# Shaping a nanobody against a YCII-related domain

The target was a YCII-related domain-containing protein, and its binding site combined a helical surface with neighboring loops.

Target sequence: MIHHTMIVAFDHPIPASELDQYLKEFEELAQGFDPVESVTTRPHIRVPGDDHAPVAVASAVLQLRVRDLDALNATFTMPGAADLIKRWQSRHPYKAVWVNHEPLE

Starting nanobody (VHH) sequence: QVQLQESGGGLVQPGGSLRLSCAASGFFLSRFVGYWVRQAPEKGLEWVSTIIPGSGTTYYKDSVKGRFTVSRDNAKNTLYLQMNSLKPEDAAQYYCATIDMYNNKRFYRGQGTQVTVSS

Here is the predicted structure of the unmutated complex.
């Protein structure tokens, strides 16, 4: 089992409804894709301590769970991903990082 | 120089079969993830099937599982999609595509081949 964890940070604050729509679109795209065992997204939980973040506070975490390396590599064939990224980058610019890792649990 | 050429589409009755071919030139399919997508006028581009180099592991859209089989012949540098029990909703322009497994390079899809199911 391998996790693909992506952390996204919008360049500027966006309405919670916009973030929820982004996350929903990502989930719907991934849920219909055979190599993906599951998809989970969660928005950032805002706390006063965020004001002390040394670099930045992200907007959300998105995670794909896949069986193995073959399934992980197959996720790059997910159609609609490029369109989703293009639309949302144009609508609200954001940065993303990701890591492929074993389950943390 | 890099080219994918689909063929084998045509008109078929519901329940019929077709085998699509995707001949690659200018590169070796054995290195790359292969996949099929389709496009119908009332739908956007839709993923159909993926095959992994080396292992040959295959993945399918739920609606085609058990009916379609993706395969690859590395000696002929050709990707295949065997389509059985065809339904009217399978009618579309079918495209093959490849992507470098570790460098995220996509070697474009070809012109496509039309599958029409009489209805």
């Amino acid at each position: 089992m391998i996790h693909h964890t992506m952390i996204v940070a919008f360049d500027h604050p966006i309405p919670a409804s916009e973030l929820d729509q982004y996350l929903k679109e990502f989930e719907e795209l991934a849920q219909g894709f055979d190599p993906v065992e599951s998809v989970t997204t969660r928005p950032h939980i805002r706390v006063p301590g965020d004001d002390h973040a040394p670099v930045a506070v992200a907007s959300a975490v998105l995670q794909l769970r896949v069986r193995d390396l073959d399934a992980l590599n197959a996720t790059f064939t997910m159609p609609g991903a490029a369109d989703l990224i293009k639309r949302w980058q144009s609508r609200h610019p954001y940065k993303a990082v990701w890591v492929n890792h074993e389950p943390l649990e | 120089q890099v080219q994918l050429q689909e063929s084998g589409g045509g008109l078929v009755q519901p329940g019929g079969s077709l085998r699509l071919s995707c001949a690659a030139s200018g590169f070796f399919l054995s290195r790359f993830v292969g996949y099929w997508v389709r496009q119908a006028p009332e739908k956007g581009l839709e993923w159909v099937s993926t095959i992994i180099p080396g292992s040959g592991t295959t993945y399918y859209k739920d609606s085609v599982k058990g009916r379609f089989t993706v395969s690859r012949d590395n000696a002929k540098n050709t990707l295949y999609l065997q389509m059985n029990s065809l339904k009217p909703e399978d009618a579309a322009q079918y495209y093959c595509a490849t992507i470098d497994m570790y460098n995220n390079k996509r070697f474009y899809r070809g012109q496509g081949t039309q599958v029409t199911v009489s209805s």

Residues were numbered sequentially along each chain, not by an antibody scheme. The nanobody's binding loops (CDRs) met target Asp70, Ala71, Asn73, Ala74 and Thr77, while its framework lay against target loop residues Phe33, Asp34, Pro35 and Pro79. All structures and binding effects were computed and would need experimental confirmation. Each step mutated the best binder so far, the incumbent, and was compared with it.

## Step 1

The mutation p.Ile52Tyr replaced a CDR2 residue resting on target Asp70 and Ala74, while p.Arg106Tyr changed a CDR3 residue without steady target contact. When modeled, the pair appeared to impair binding greatly. No reliable pose emerged, but tyrosine may have been too bulky so close to the helix.

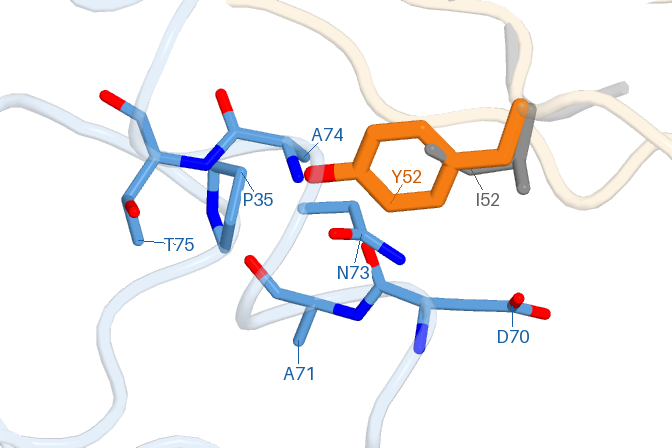
Binder p.Ile52Tyr is overlaid on the earlier pose near target Asp70 and Ala74, with the old side chain gray, the new one orange and target residues blue. The close-ups each come from a single predicted structure, whose polar contacts are dashed; a bond that most other predictions lack is treated as absent in the text.

## Step 2

Here p.Ile52Met altered the same contact with target Asp70 and Ala74, and p.Asn103Ser changed a CDR3 residue lacking a steady partner. With both, predicted affinity fell. The pose was uncertain, though flexible methionine plausibly packed less well than branched isoleucine.

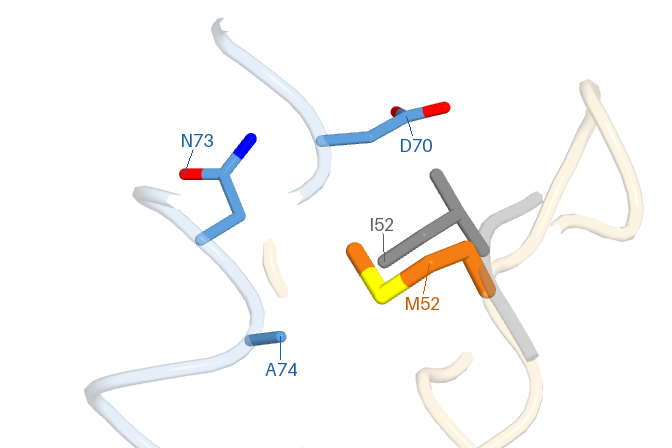
Binder p.Ile52Met is shown with target Asp70, Asn73 and Ala74.

## Step 3

In CDR3, p.Met101Ile replaced a residue touching target Asn73, and p.Lys105Leu one with no lasting contact. The incumbent was outperformed in the prediction, and both mutations were carried forward. Binder Ile101 still met target Asn73, while binder Leu105 reached target Phe76. Covering that ring with a hydrophobic side chain probably helped, although neither mutation was tested alone.

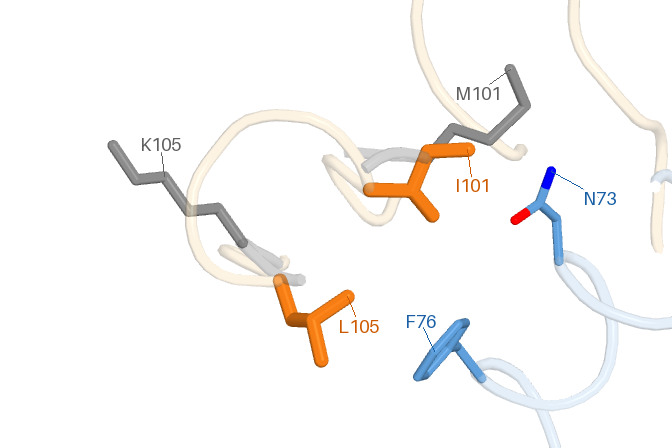
Binder p.Met101Ile and p.Lys105Leu are shown with target Asn73 and Phe76.

## Step 4

The mutation p.Tyr35Gln removed a CDR1 ring lying against target Thr77, and p.Ile52Asn replaced the isoleucine now touching target Asp70, Asn73 and Ala74. The predicted interface was likely far worse than the incumbent's. It could not be placed reliably, perhaps because smaller, polar amides supplied too little nonpolar packing.

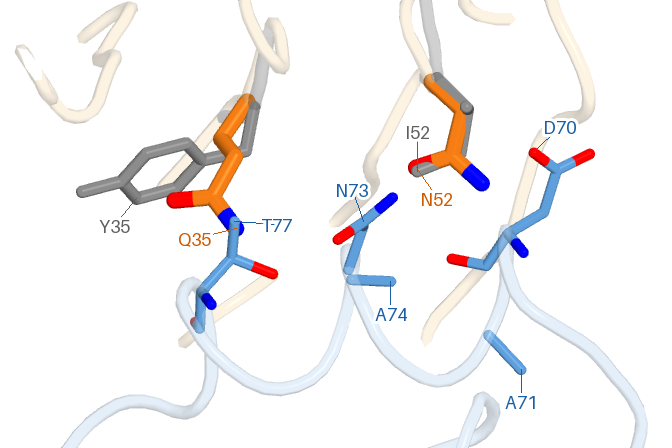
Binder p.Ile52Asn and p.Tyr35Gln are overlaid on the earlier pose near target Asp70, Ala74 and Thr77.

## Step 5

Next, p.Ile52His changed that helix contact alongside p.Tyr59Trp. In CDR2, binder Tyr59 had spanned target Asp34, Pro35, Asp70, Ala71 and Ala74, hydrogen-bonding to the Ala71 backbone. Computationally, the variant bound far less favorably than the incumbent. Its pose was unresolved; either new ring may have fitted poorly.

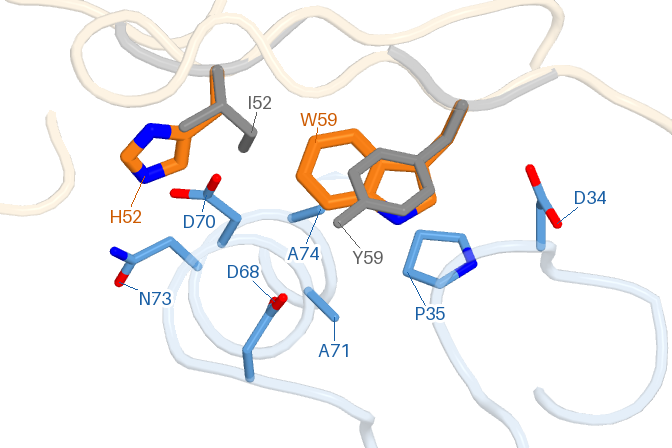
Binder p.Tyr59Trp and p.Ile52His are overlaid on the earlier pose near target Pro35, Asp70 and Ala74.

## Step 6

The mutation p.Ile52Tyr returned with p.Thr57Tyr. Both original CDR2 residues had touched target Asp70, the threonine also through a hydrogen bond. In the model, this combination appeared to impair binding severely. No dependable pose resulted, and two large rings may have crowded the helix.

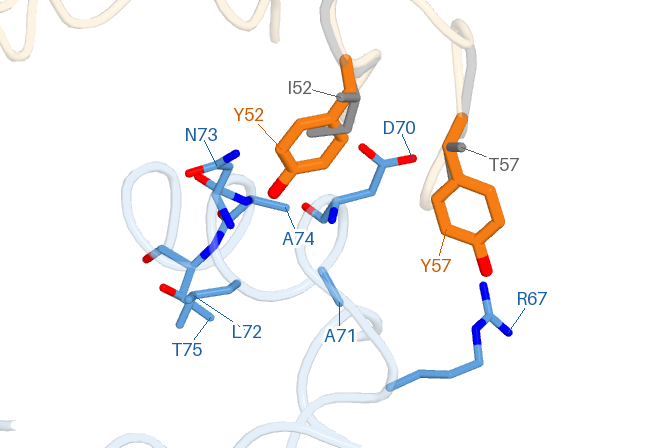
Binder p.Ile52Tyr and p.Thr57Tyr are overlaid on the earlier pose near target Asp70, Asn73 and Ala74.

## Step 7

In CDR2, p.Thr50Val replaced a residue that touched target Ala74 and Thr77 and hydrogen-bonded to the latter, while p.Ser55Thr altered a hydrogen-bond partner of target Asp70. With these mutations, expected affinity fell sharply. The new contacts were uncertain. Valine kept threonine's shape without its hydroxyl, suggesting a lost hydrogen bond, though the added methyl at binder position 55 could also have interfered.

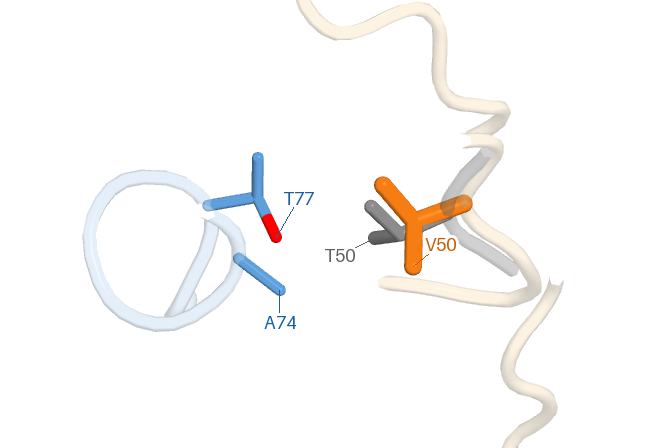
Binder p.Thr50Val is overlaid on the earlier pose near target Ala74 and Thr77.

## Step 8

The mutation p.Tyr59Arg removed the ring bridging the target's loop and helix, and p.Leu105Val shortened the residue against target Phe76. The incumbent remained by far the better predicted binder. The variant had no convincing pose; flexible, charged arginine was probably a poor substitute for a broad aromatic surface.

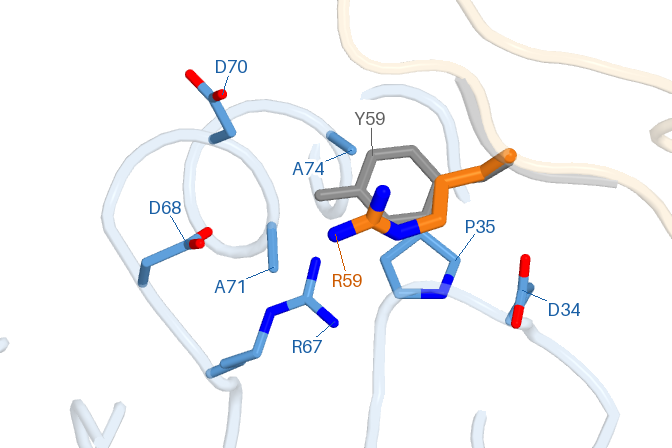
Binder p.Tyr59Arg is overlaid on the earlier pose near target Asp34, Pro35 and Ala71.

## Step 9

In CDR1, p.Val33Ile enlarged a residue touching target Thr77, while in CDR3, p.Ile99Val trimmed one touching target Phe76. The modeled interface was likely better than the incumbent's, and both mutations were kept. Binder Ile33 reached target Asn73 as well as Thr77. However, binder Val99 only grazed target Thr77, and binder Thr50 lost contact with target Ala74. The extra reach of isoleucine may have outweighed the lost packing.

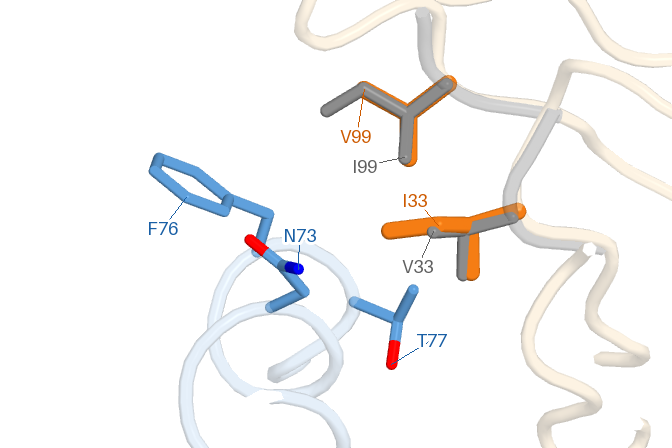
Binder p.Val33Ile and p.Ile99Val are shown with target Asn73, Phe76 and Thr77.

## Step 10

Here p.Thr57Lys replaced a hydrogen-bond partner of target Asp70, and p.Leu105Gly removed the side chain against target Phe76. By computation, this variant bound much less favorably than the incumbent. No pose was trustworthy. Despite its complementary charge, lysine may have been too long to replace threonine's bond, while glycine offered little to pack with.

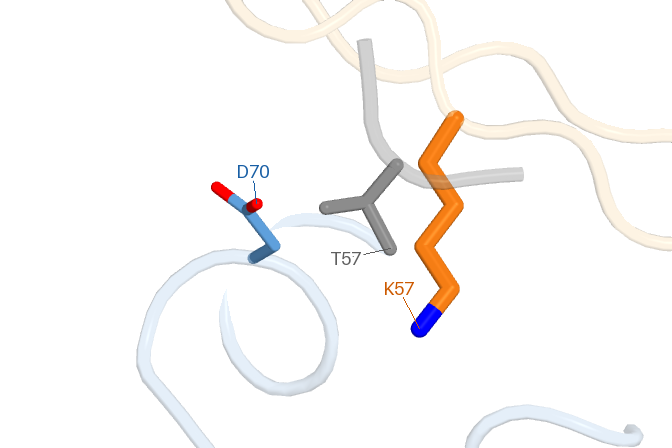
Binder p.Thr57Lys is shown with target Asp70.

## Step 11

The mutations p.Tyr35Thr and p.Ile52Thr changed the ring on target Thr77 and the residue on target Asp70 and Ala74. Modeled together, they appeared to weaken binding greatly. The pose was undetermined, but threonine was plausibly too small and polar for these spaces.

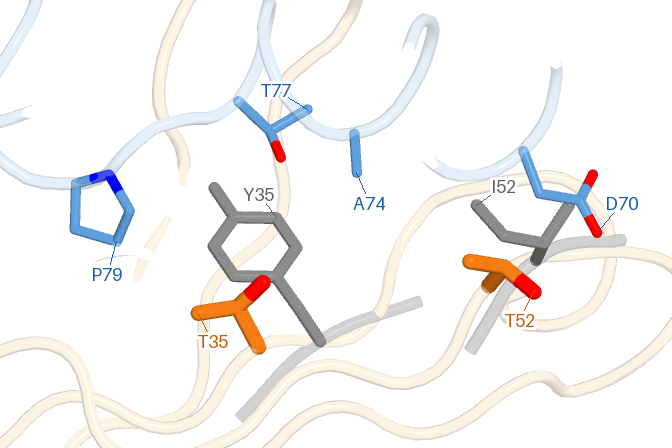
Binder p.Ile52Thr and p.Tyr35Thr are shown with target Asp70, Ala74 and Thr77.

## Step 12

The mutation p.Tyr35Trp enlarged the ring on target Thr77, and p.Tyr59Phe removed the hydroxyl bonded to the target's Ala71 backbone. With this pair, predicted affinity dropped. Both rings kept their packing partners, but the hydrogen bond vanished. That loss or tryptophan's bulk could have been responsible.

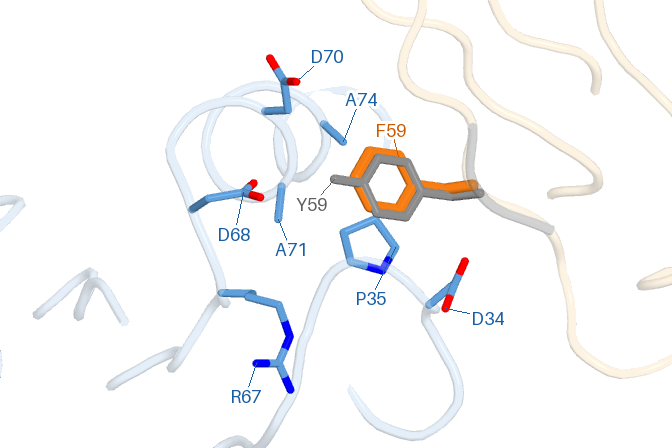
Binder p.Tyr59Phe is shown with target Asp34, Pro35 and Ala71.

## Step 13

The mutations p.Thr50Gly and p.Thr57Tyr replaced the threonines hydrogen-bonded to target Thr77 and Asp70, respectively. The incumbent was predicted to be much the stronger binder. The variant lacked a reliable pose, consistent with a need for short, well-placed hydroxyl side chains.

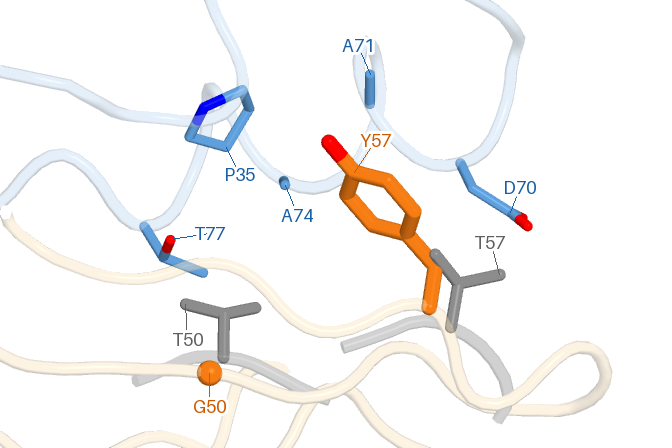
Binder p.Thr57Tyr and p.Thr50Gly are shown with target Asp70, Ala74 and Thr77.

## Step 14

Again p.Tyr59Phe removed the hydroxyl bonded to target Ala71, now with p.Leu105Phe opposite target Phe76. The predicted interface was likely about equal to that of the incumbent, which was retained. Both residues kept their packing, and binder Thr50 regained target Ala74. The missing hydrogen bond was therefore either dispensable or compensated, hinting that tryptophan contributed to the decline in step 12.

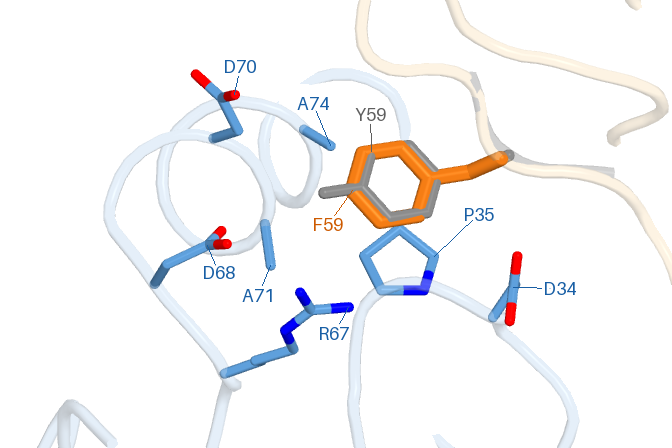
Binder p.Tyr59Phe is shown with target Pro35, Asp70, Ala71 and Ala74.

## Step 15

In CDR3, p.Leu105Trp enlarged a residue resting on target Phe76, and p.Phe107Met replaced one that only brushed it. Computationally, the variant bound less favorably than the incumbent. Both contacts persisted, so they did not explain the result.

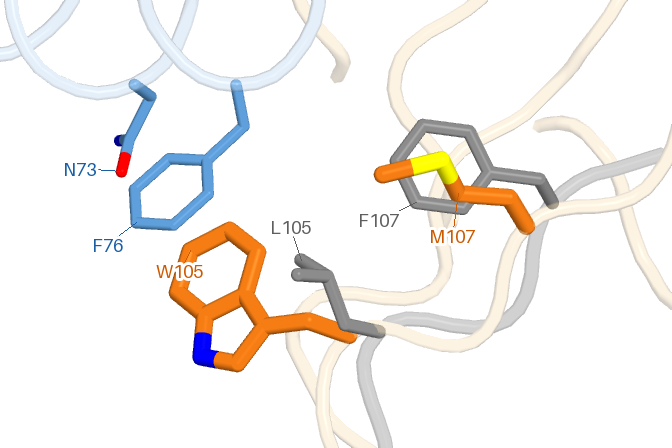
Binder p.Leu105Trp and p.Phe107Met are shown with target Asn73 and Phe76.

## Step 16

The mutation p.Arg31Glu reversed the charge of a CDR1 residue without steady target contact, and p.Phe107His changed the ring grazing target Phe76. When modeled, the pair appeared to enhance binding, and both were kept. Binder Glu31 found no steady partner and binder His107 still only grazed target Phe76, leaving the gain unexplained by their contacts.

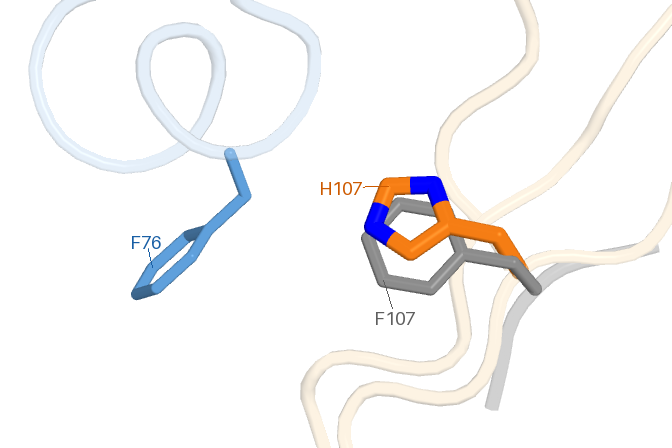
Binder p.Phe107His is shown with target Phe76.

## The resulting design

The best design came from step 16 and carried p.Arg31Glu, p.Val33Ile, p.Ile99Val, p.Met101Ile, p.Lys105Leu and p.Phe107His. Its predicted binding was far better than that of the start, with moderate confidence in the modeled interface.

Final sequence: QVQLQESGGGLVQPGGSLRLSCAASGFFLSEFIGYWVRQAPEKGLEWVSTIIPGSGTTYYKDSVKGRFTVSRDNAKNTLYLQMNSLKPEDAAQYYCATVDIYNNLRHYRGQGTQVTVSS

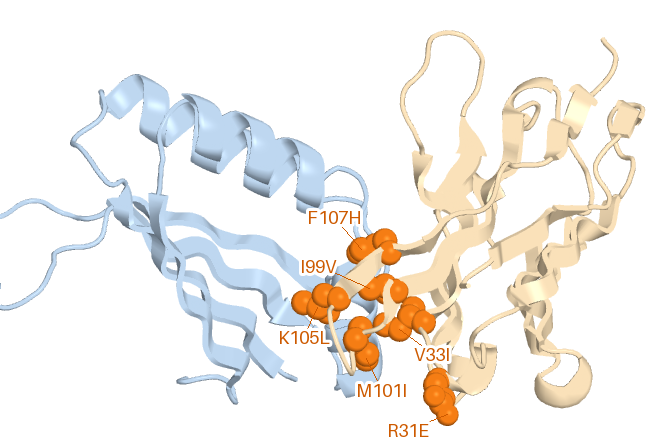
The final complex is shown with the target pale blue, the binder pale orange and side chains that differ from the start as orange spheres.

## What this target wanted from a binder

The predictions favored an unchanged CDR2: branched, hydrophobic Ile52 against the helix, an aromatic tyrosine or perhaps phenylalanine at position 59, and small hydroxyl residues for hydrogen bonding. Binder Thr50 bonded to target Thr77, and binder Ser55 and Thr57 to target Asp70. In the framework, which was never varied, binder Trp47 covered the target loops, while binder Lys65 formed a salt bridge and the Tyr60 backbone a hydrogen bond with target Asp34.

Around this core, the predictions favored binder Ile33 and Tyr35 against target Thr77, and medium-sized hydrophobic residues, binder Ile101 and Leu105, over target Phe76. They disfavored variants that replaced binder Ile52, Tyr35 or Thr50, put long or bulky residues at position 57, placed arginine or tryptophan at 59, or used glycine, valine or tryptophan at 105. Because mutations always came in pairs, each positional preference remained an inference.